The target was a NUDIX domain-containing protein from Streptomyces, possibly a single domain of a longer chain. Its site consisted mostly of loops, bordered by a few helix and strand residues. Structures and outcomes alike were computed rather than measured, with the effect of each sequence change inferred from the modelled interface.

Target sequence: MHSDHDNKRPGHRRIGALLLIRNPDGAVLLVKPSYRKHWQLVGGGVRPGELVPHAALREAAEETGLADVGVGDLLAVDHIAANPKSGAAEGFNFILDGGVLASDAPITLPDPAPGEEEPELTDWKFVPPNELGDYCNPVQHRRICAALAVLDDPSQRAYLAEGQPVTPYSKPRA

Starting minibinder, 80 residues: SDESPDDEDVEAAVKKLQALLDKMKKDGGTVEEADEAAEITMKYVQKLDQLVDDDDSPYLQALRKIFKGFKRLKRELEAQ

Predicted structure:
């Protein structure tokens, strides 16, 4: 009989679902988490039993207040190593196309959770691609740029590690 | 000790700050002590911000709760 330990208790990995949402000018929607210096894409953790696109839709509705933010193609997968210094677990972020919202879309950030005085997100902004480095940490900046490149050229591959392209296999020279 | 933020053991700092918060909630403290502890806690939050890309870092989550605890304690001490 096949051993239950292979499937019964798989290694812990966190899964994130992130949405690349743009305005008509190509600026990227970022949100500002409370207590953090840097901004990030709309998104969050995938729950047990939840499909990645469904988590992206749920997080988009929660974080923008808009029920009609859609989810398109997968743009990138970014492998994040565990970090003992921060306690962060190893995981994967899936970046999906979130389409285009009007620059004046009526985005409403979520209220604080019950019993909390401060909201989880304090601001949002459409940020032009050439300004992303002023808002995001280097890993986030690289993953967003890789996802934008896939939108421009779908033959691009965006399998990333810490926002850096993983070297693909090389085709044999003819 | 005057250590670089990159060399600091964040897990140890979390434990020390949580213990300090617990002690001050039990034994009391001053507004200045609570305010200073909140500032130290926020420096660690900012240090970790560059190391994580979401909210599921246990140390970052713990530091946020500790920071809120010191801020609440400061307000309570200011009132009486």
């Amino acid at each position: 009989m096949h051993s239950d330990h292979d499937n019964k208790r798989p290694g812990h990995r966190r899964i994130g679902a992130l949405l690349l949402i743009r305005n008509p000018d190509g600026a990227v929607l970022l949100v500002k988490p409370s207590y953090r210096k840097h901004w990030q894409l709309v998104g969050g953790g995938v729950r047990p039993g939840e499909l990645v696109p469904h988590a992206a839709l749920r997080e988009a509705a929660e974080e923008t207040g808009l029920a009609d933010v859609g989810v398109g193609d997968l743009l990138a997968v970014d492998h994040i190593a565990a970090n003992p210094k921060s306690g962060a677990a190893e995981g994967f972020n899936f970046i999906l196309d979130g389409g285009v919202l009007a620059s004046d879309a009526p985005i409403t950030l979520p209220d604080p959770a019950p019993g909390e005085e401060e909201p989880e997100l304090t601001d949002w902004k459409f940020v032009p691609p050439n300004e992303l480095g002023d808002y995001c940490n280097p890993v986030q900046h690289r993953r967003i740029c890789a996802a934008l490149a896939v939108l421009d050229d779908p033959s691009q591959r965006a399998y990333l590690a810490e926002g850096q392209p993983v070297t693909p296999y090389s085709k044999p020279r003819a | 000790s005057d250590e670089s933020p990159d060399d600091e053991d964040v897990e140890a700092a979390v434990k020390k700050l949580q213990a300090l918060l617990d002690k001050m909630k039990k034994d009391g403290g001053t507004v200045e002590e609570a305010d200073e502890a909140a500032e130290i806690t926020m420096k660690y939050v900012q240090k970790l911000d560059q190391l994580v890309d979401d909210d599921d870092s246990p140390y970052l989550q713990a530091l946020r709760k500790i920071f809120k605890g010191f801020k609440r304690l400061k307000r309570e001490l200011e009132a009486q």

The binder initially met the target through its second and third helices and the loop between them. Each step was compared with the baseline, the best design up to that point.

Replacing Asp53 with Val in that loop presumably made the binder superior to the baseline in predicted binding. Asp53 had formed a salt bridge with target Arg143. Valine instead packed against target Val139, with backbone hydrogen bonds to Asn137 and Gln140, suggesting that a small nonpolar group suited this spot better. Val53 was carried forward.

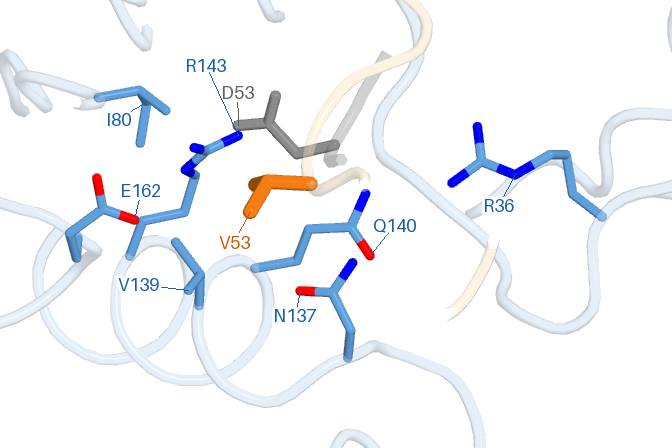
Asp53 to Val, with the old side chain gray, the new one orange, and target residues including Val139 and Arg143 blue. The close-ups each come from a single predicted structure, whose polar contacts are dashed; the discussion ignores those that don't recur across predictions.

The form combining Asp7 to Glu and Leu51 to Ala was predicted to perform far worse than the baseline. Asp7, in the N-terminal loop, and Leu51, in helix 2, had both rested against target Lys85. The variant could not be placed reliably, and neither replacement could be blamed alone.

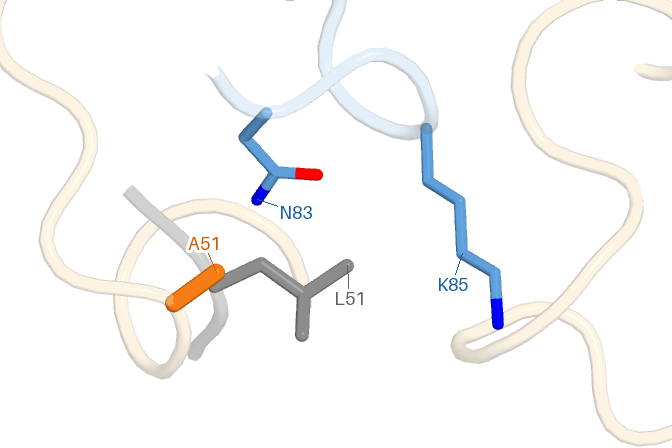
Leu51 to Ala beside target Asn83 and Lys85.

With Leu48 to Met and Asp49 to Glu, both in helix 2, predicted recognition of the target was far poorer. Leu48 had touched target Ser86, while Asp49 had paired with target Arg36 and hydrogen-bonded to the Lys37 backbone. Longer side chains may have fitted badly, but no dependable pose emerged.

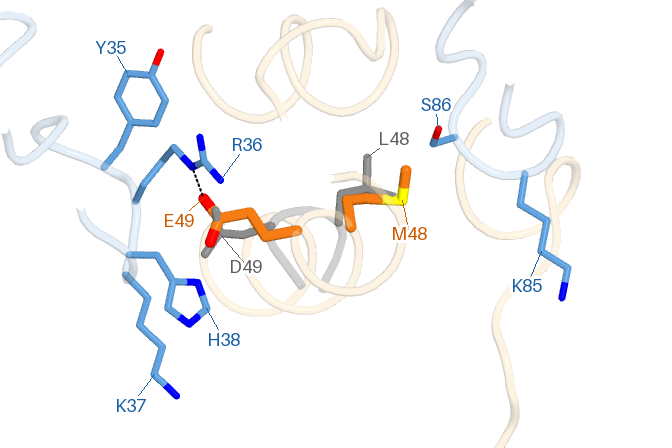
Leu48 to Met and Asp49 to Glu near target Arg36, Lys37 and Ser86.

In modelled binding, Asp54 to Trp made the binder far inferior to the baseline. This loop aspartate had formed salt bridges with target Arg14 and Arg143 and a hydrogen bond with Asn93. A bulky, neutral ring probably could not substitute, and the binder's placement became uncertain.

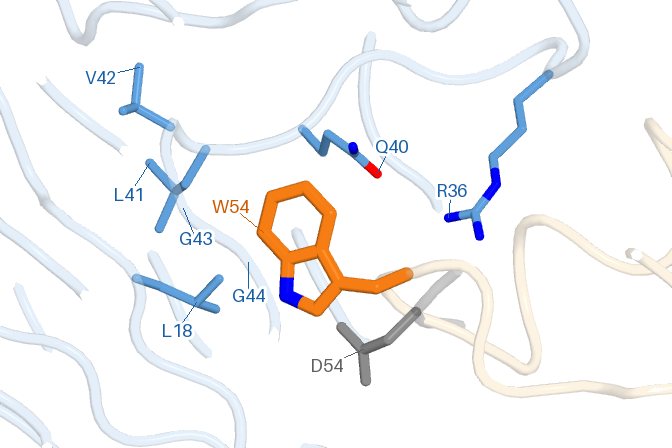
Asp54 to Trp with target residues including Arg36 and Gln40.

The Lys68 to Asp form was computed to perform far worse than the baseline. Lys68, in helix 3, had made a salt bridge with target Glu116. Reversing its charge plausibly turned attraction into repulsion, although the resulting complex was too uncertain to confirm this.

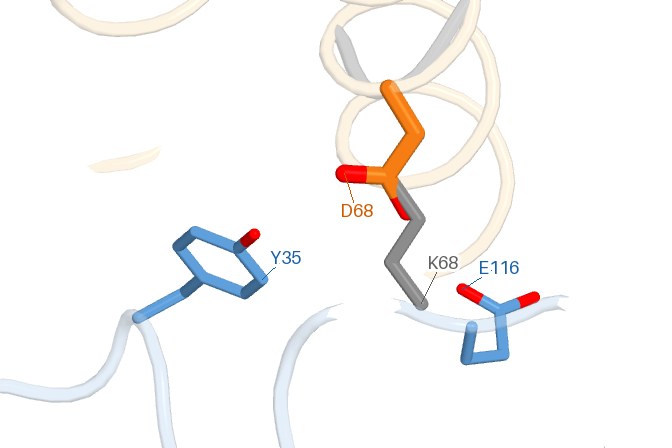
Lys68 to Asp, laid onto the earlier design's pose, beside target Tyr35 and Glu116.

In the Phe67 to His variant, predicted recognition was better. Histidine preserved this helix 3 position's packing against target Tyr35 and added a hydrogen bond to it, so a polar ring seemed the more suitable partner. His67 joined the baseline.

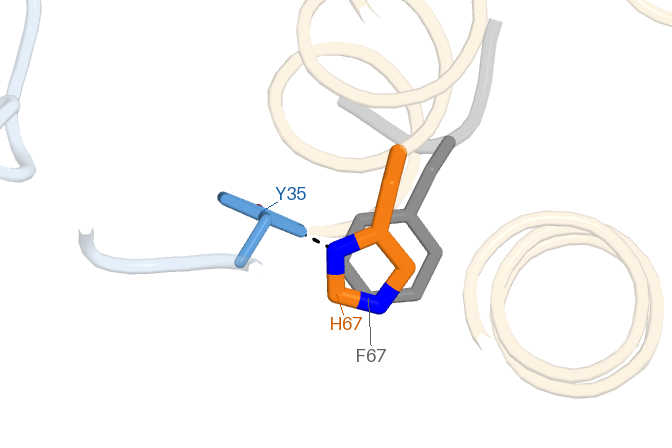
Phe67 to His beside target Tyr35.

Ser57 to Asn, in the connecting loop, left the binder far inferior in expected binding. The hydrogen bond to the backbone of target Ser86 survived, but packing against that residue did not. Binder Pro58 and Tyr59 also lost contact with target Gly87 and Lys85, respectively, as though the larger amide had pushed the surfaces apart.

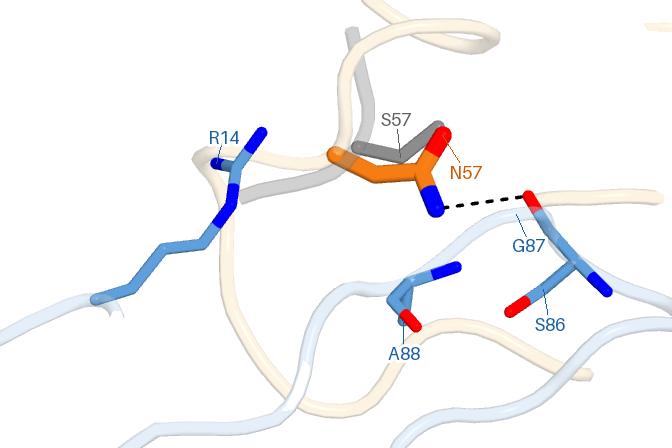
Ser57 to Asn near target Ser86, Gly87 and Ala88.

The Asp55 to Val form was predicted to fare far worse than the baseline. Both side chains at this loop position only grazed target Pro33, Arg36 and Gln40, so direct contacts did not explain the drop. Binder Ser57 and Tyr59 each lost some packing, perhaps through a change in loop shape.

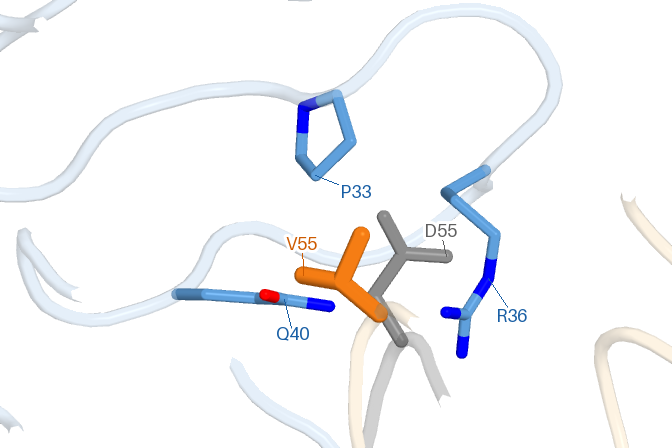
Asp55 to Val near target Pro33, Arg36 and Gln40.

With Arg64 to Ile in helix 3, modelled recognition improved. Arginine had lain against target Tyr35, but with its positive charge close to target Arg36. Isoleucine kept the packing while presumably relieving the repulsion, and it was retained.

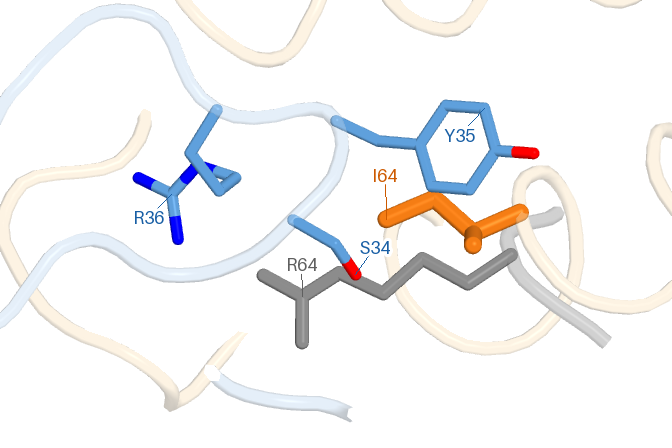
Arg64 to Ile beside target Tyr35 and Arg36.

Glu8 to Ile left the binder on par with the baseline in predicted binding. Neither residue at this N-terminal loop position touched the target consistently, and the loss of packing between binder Leu51 and target Lys85 appeared tolerable. Glu8 stayed.

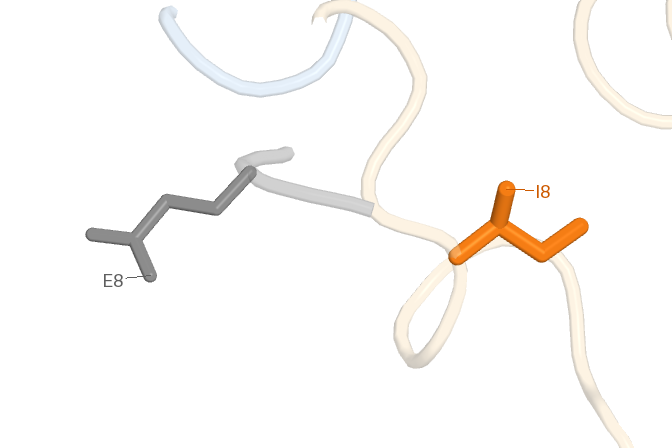
Glu8 to Ile, with the old binder laid onto the new pose and no target residue near enough to draw.

The Ile64 to Leu form was expected to perform worse than the baseline. Leucine still met target Tyr35, but binder Lys68 no longer did, and binder Asp54 lost its backbone hydrogen bond to target Arg36. Because the two side chains are isomers, branching probably mattered as well as hydrophobicity.

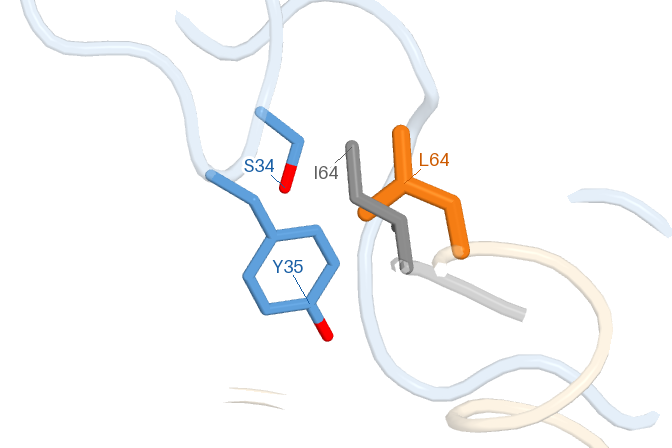
Ile64 to Leu beside target Ser34 and Tyr35.

In the Asp56 to Met variant, computed recognition was poorer. The loop aspartate had rested against target Arg14, whose charge may have favored an acid, whereas methionine found no lasting partner. Neighboring binder residues Val52 and Asp54 also lost contacts with target Arg36.

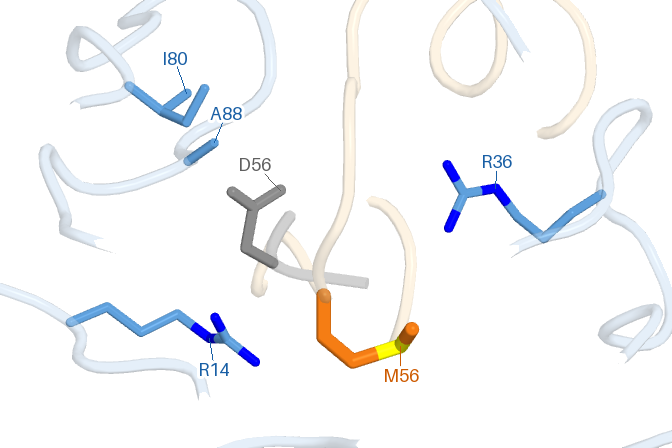
Asp56 to Met near target Arg14, Arg36 and Ala88.

Together, Asp6 to Glu and Asp7 to Phe left predicted binding about level with the baseline. Asp7 had only brushed target Lys85, and neither new residue engaged the target steadily. A hydrogen bond from binder Asp55 to target Gln40 appeared without evident benefit, and the pair was not kept.

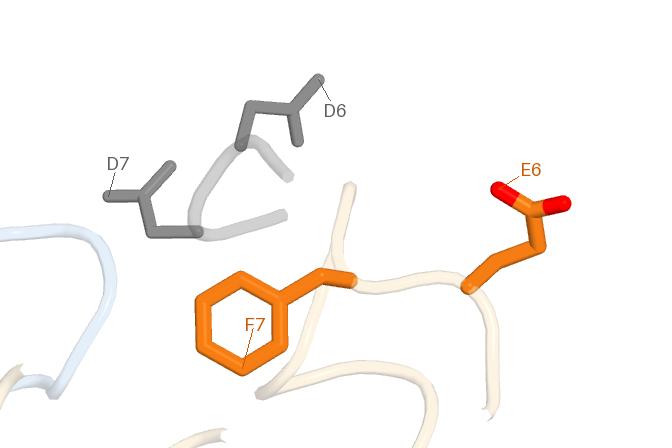
Asp6 to Glu and Asp7 to Phe, with the old binder laid onto the new pose and no target residue near enough to draw.

The form carrying Asp6 to Glu and Val10 to Tyr was predicted to perform better than the baseline. Val10, in helix 1, had scarcely reached target Lys85, whereas the larger tyrosine packed against it. Binder Glu6 and Glu8 gained backbone hydrogen bonds to the same lysine, while binder Leu51 lost its packing there. This new grip probably explained the gain, although neither replacement was tested alone. Both were carried forward.

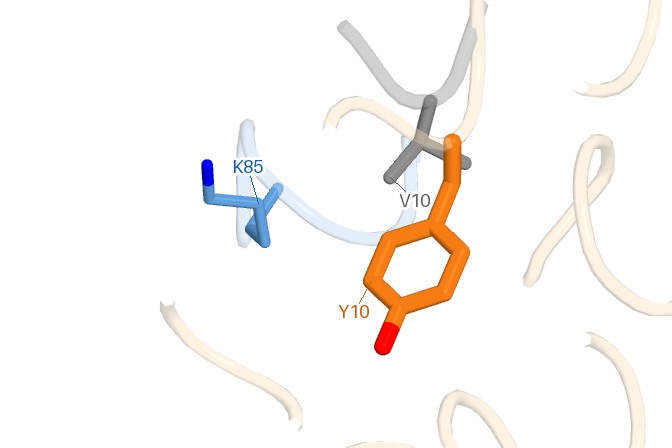
Val10 to Tyr beside target Lys85.

With Asp49 to Glu alone, modelled recognition was poorer. Glutamate kept the salt bridge with target Arg36 and reached the backbone of His38 as well as Lys37, but binder Asp54 lost its backbone hydrogen bond to Arg36. The extra methylene may have disturbed the local geometry despite the added contacts.

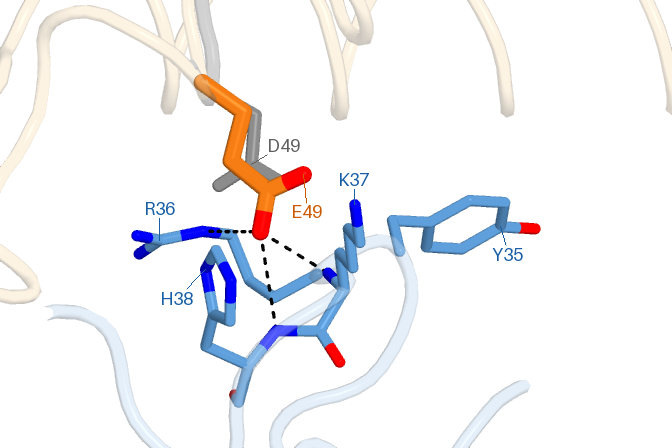
Asp49 to Glu beside target Arg36, Lys37 and His38.

Asp49 to Tyr made the binder far inferior to the baseline in predicted binding. The ring lay against target Tyr35 and Arg36 but gave up the salt bridge and the hydrogen bond to target Lys37. Binder Asp54 and Leu60 also lost contacts with Arg36. Taken with the glutamate result, this suggested that both negative charge and short length mattered here.

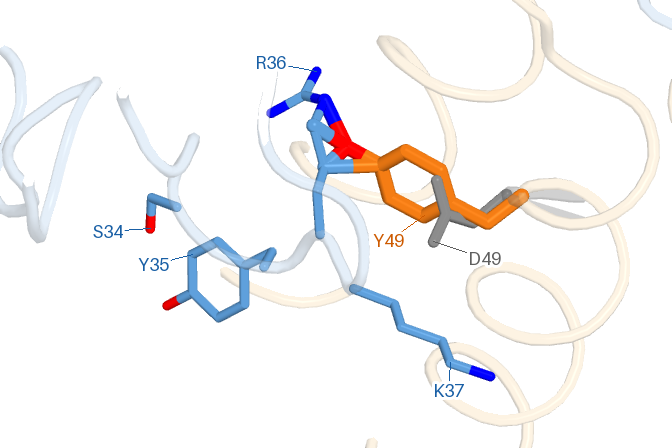
Asp49 to Tyr beside target Tyr35, Arg36 and Lys37.

The best design overall combined Asp6 to Glu, Val10 to Tyr, Asp53 to Val, Arg64 to Ile and Phe67 to His. Its interface was modelled with confidence, and its predicted binding ranked far above that of the start.

Final sequence: SDESPEDEDYEAAVKKLQALLDKMKKDGGTVEEADEAAEITMKYVQKLDQLVVDDDSPYLQALIKIHKGFKRLKRELEAQ

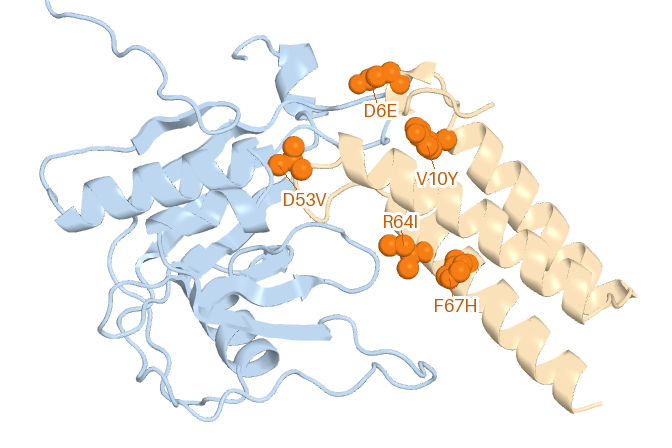
The final complex, with the target pale blue, the binder pale orange and the side chains that differ from the start as orange spheres.

The predictions favored a binder that met the target's arginines with short acidic side chains: binder Asp49 at Arg36, Asp54 at Arg143 and Asp56 at Arg14. In the connecting loop they also preferred Asp55, a nonpolar Val53 against target Val139, and a compact Ser57 against target Ser86. Along helix 3, they favored the uncharged, beta-branched Ile64 and the polar ring of His67 against target Tyr35, although the histidine's hydrogen bond was absent from the final model. Binder Lys68, Lys71 and Arg75 complemented target Glu116, Glu118 and Glu117, respectively, though only Lys68 was varied. Binder Glu6 and Tyr10 were favored as a pair around target Lys85. The changes to avoid, by these predictions, were larger side chains at binder positions 49, 54 and 57, hydrophobic ones at 55 and 56, a positive charge at 64 and a negative charge at 68.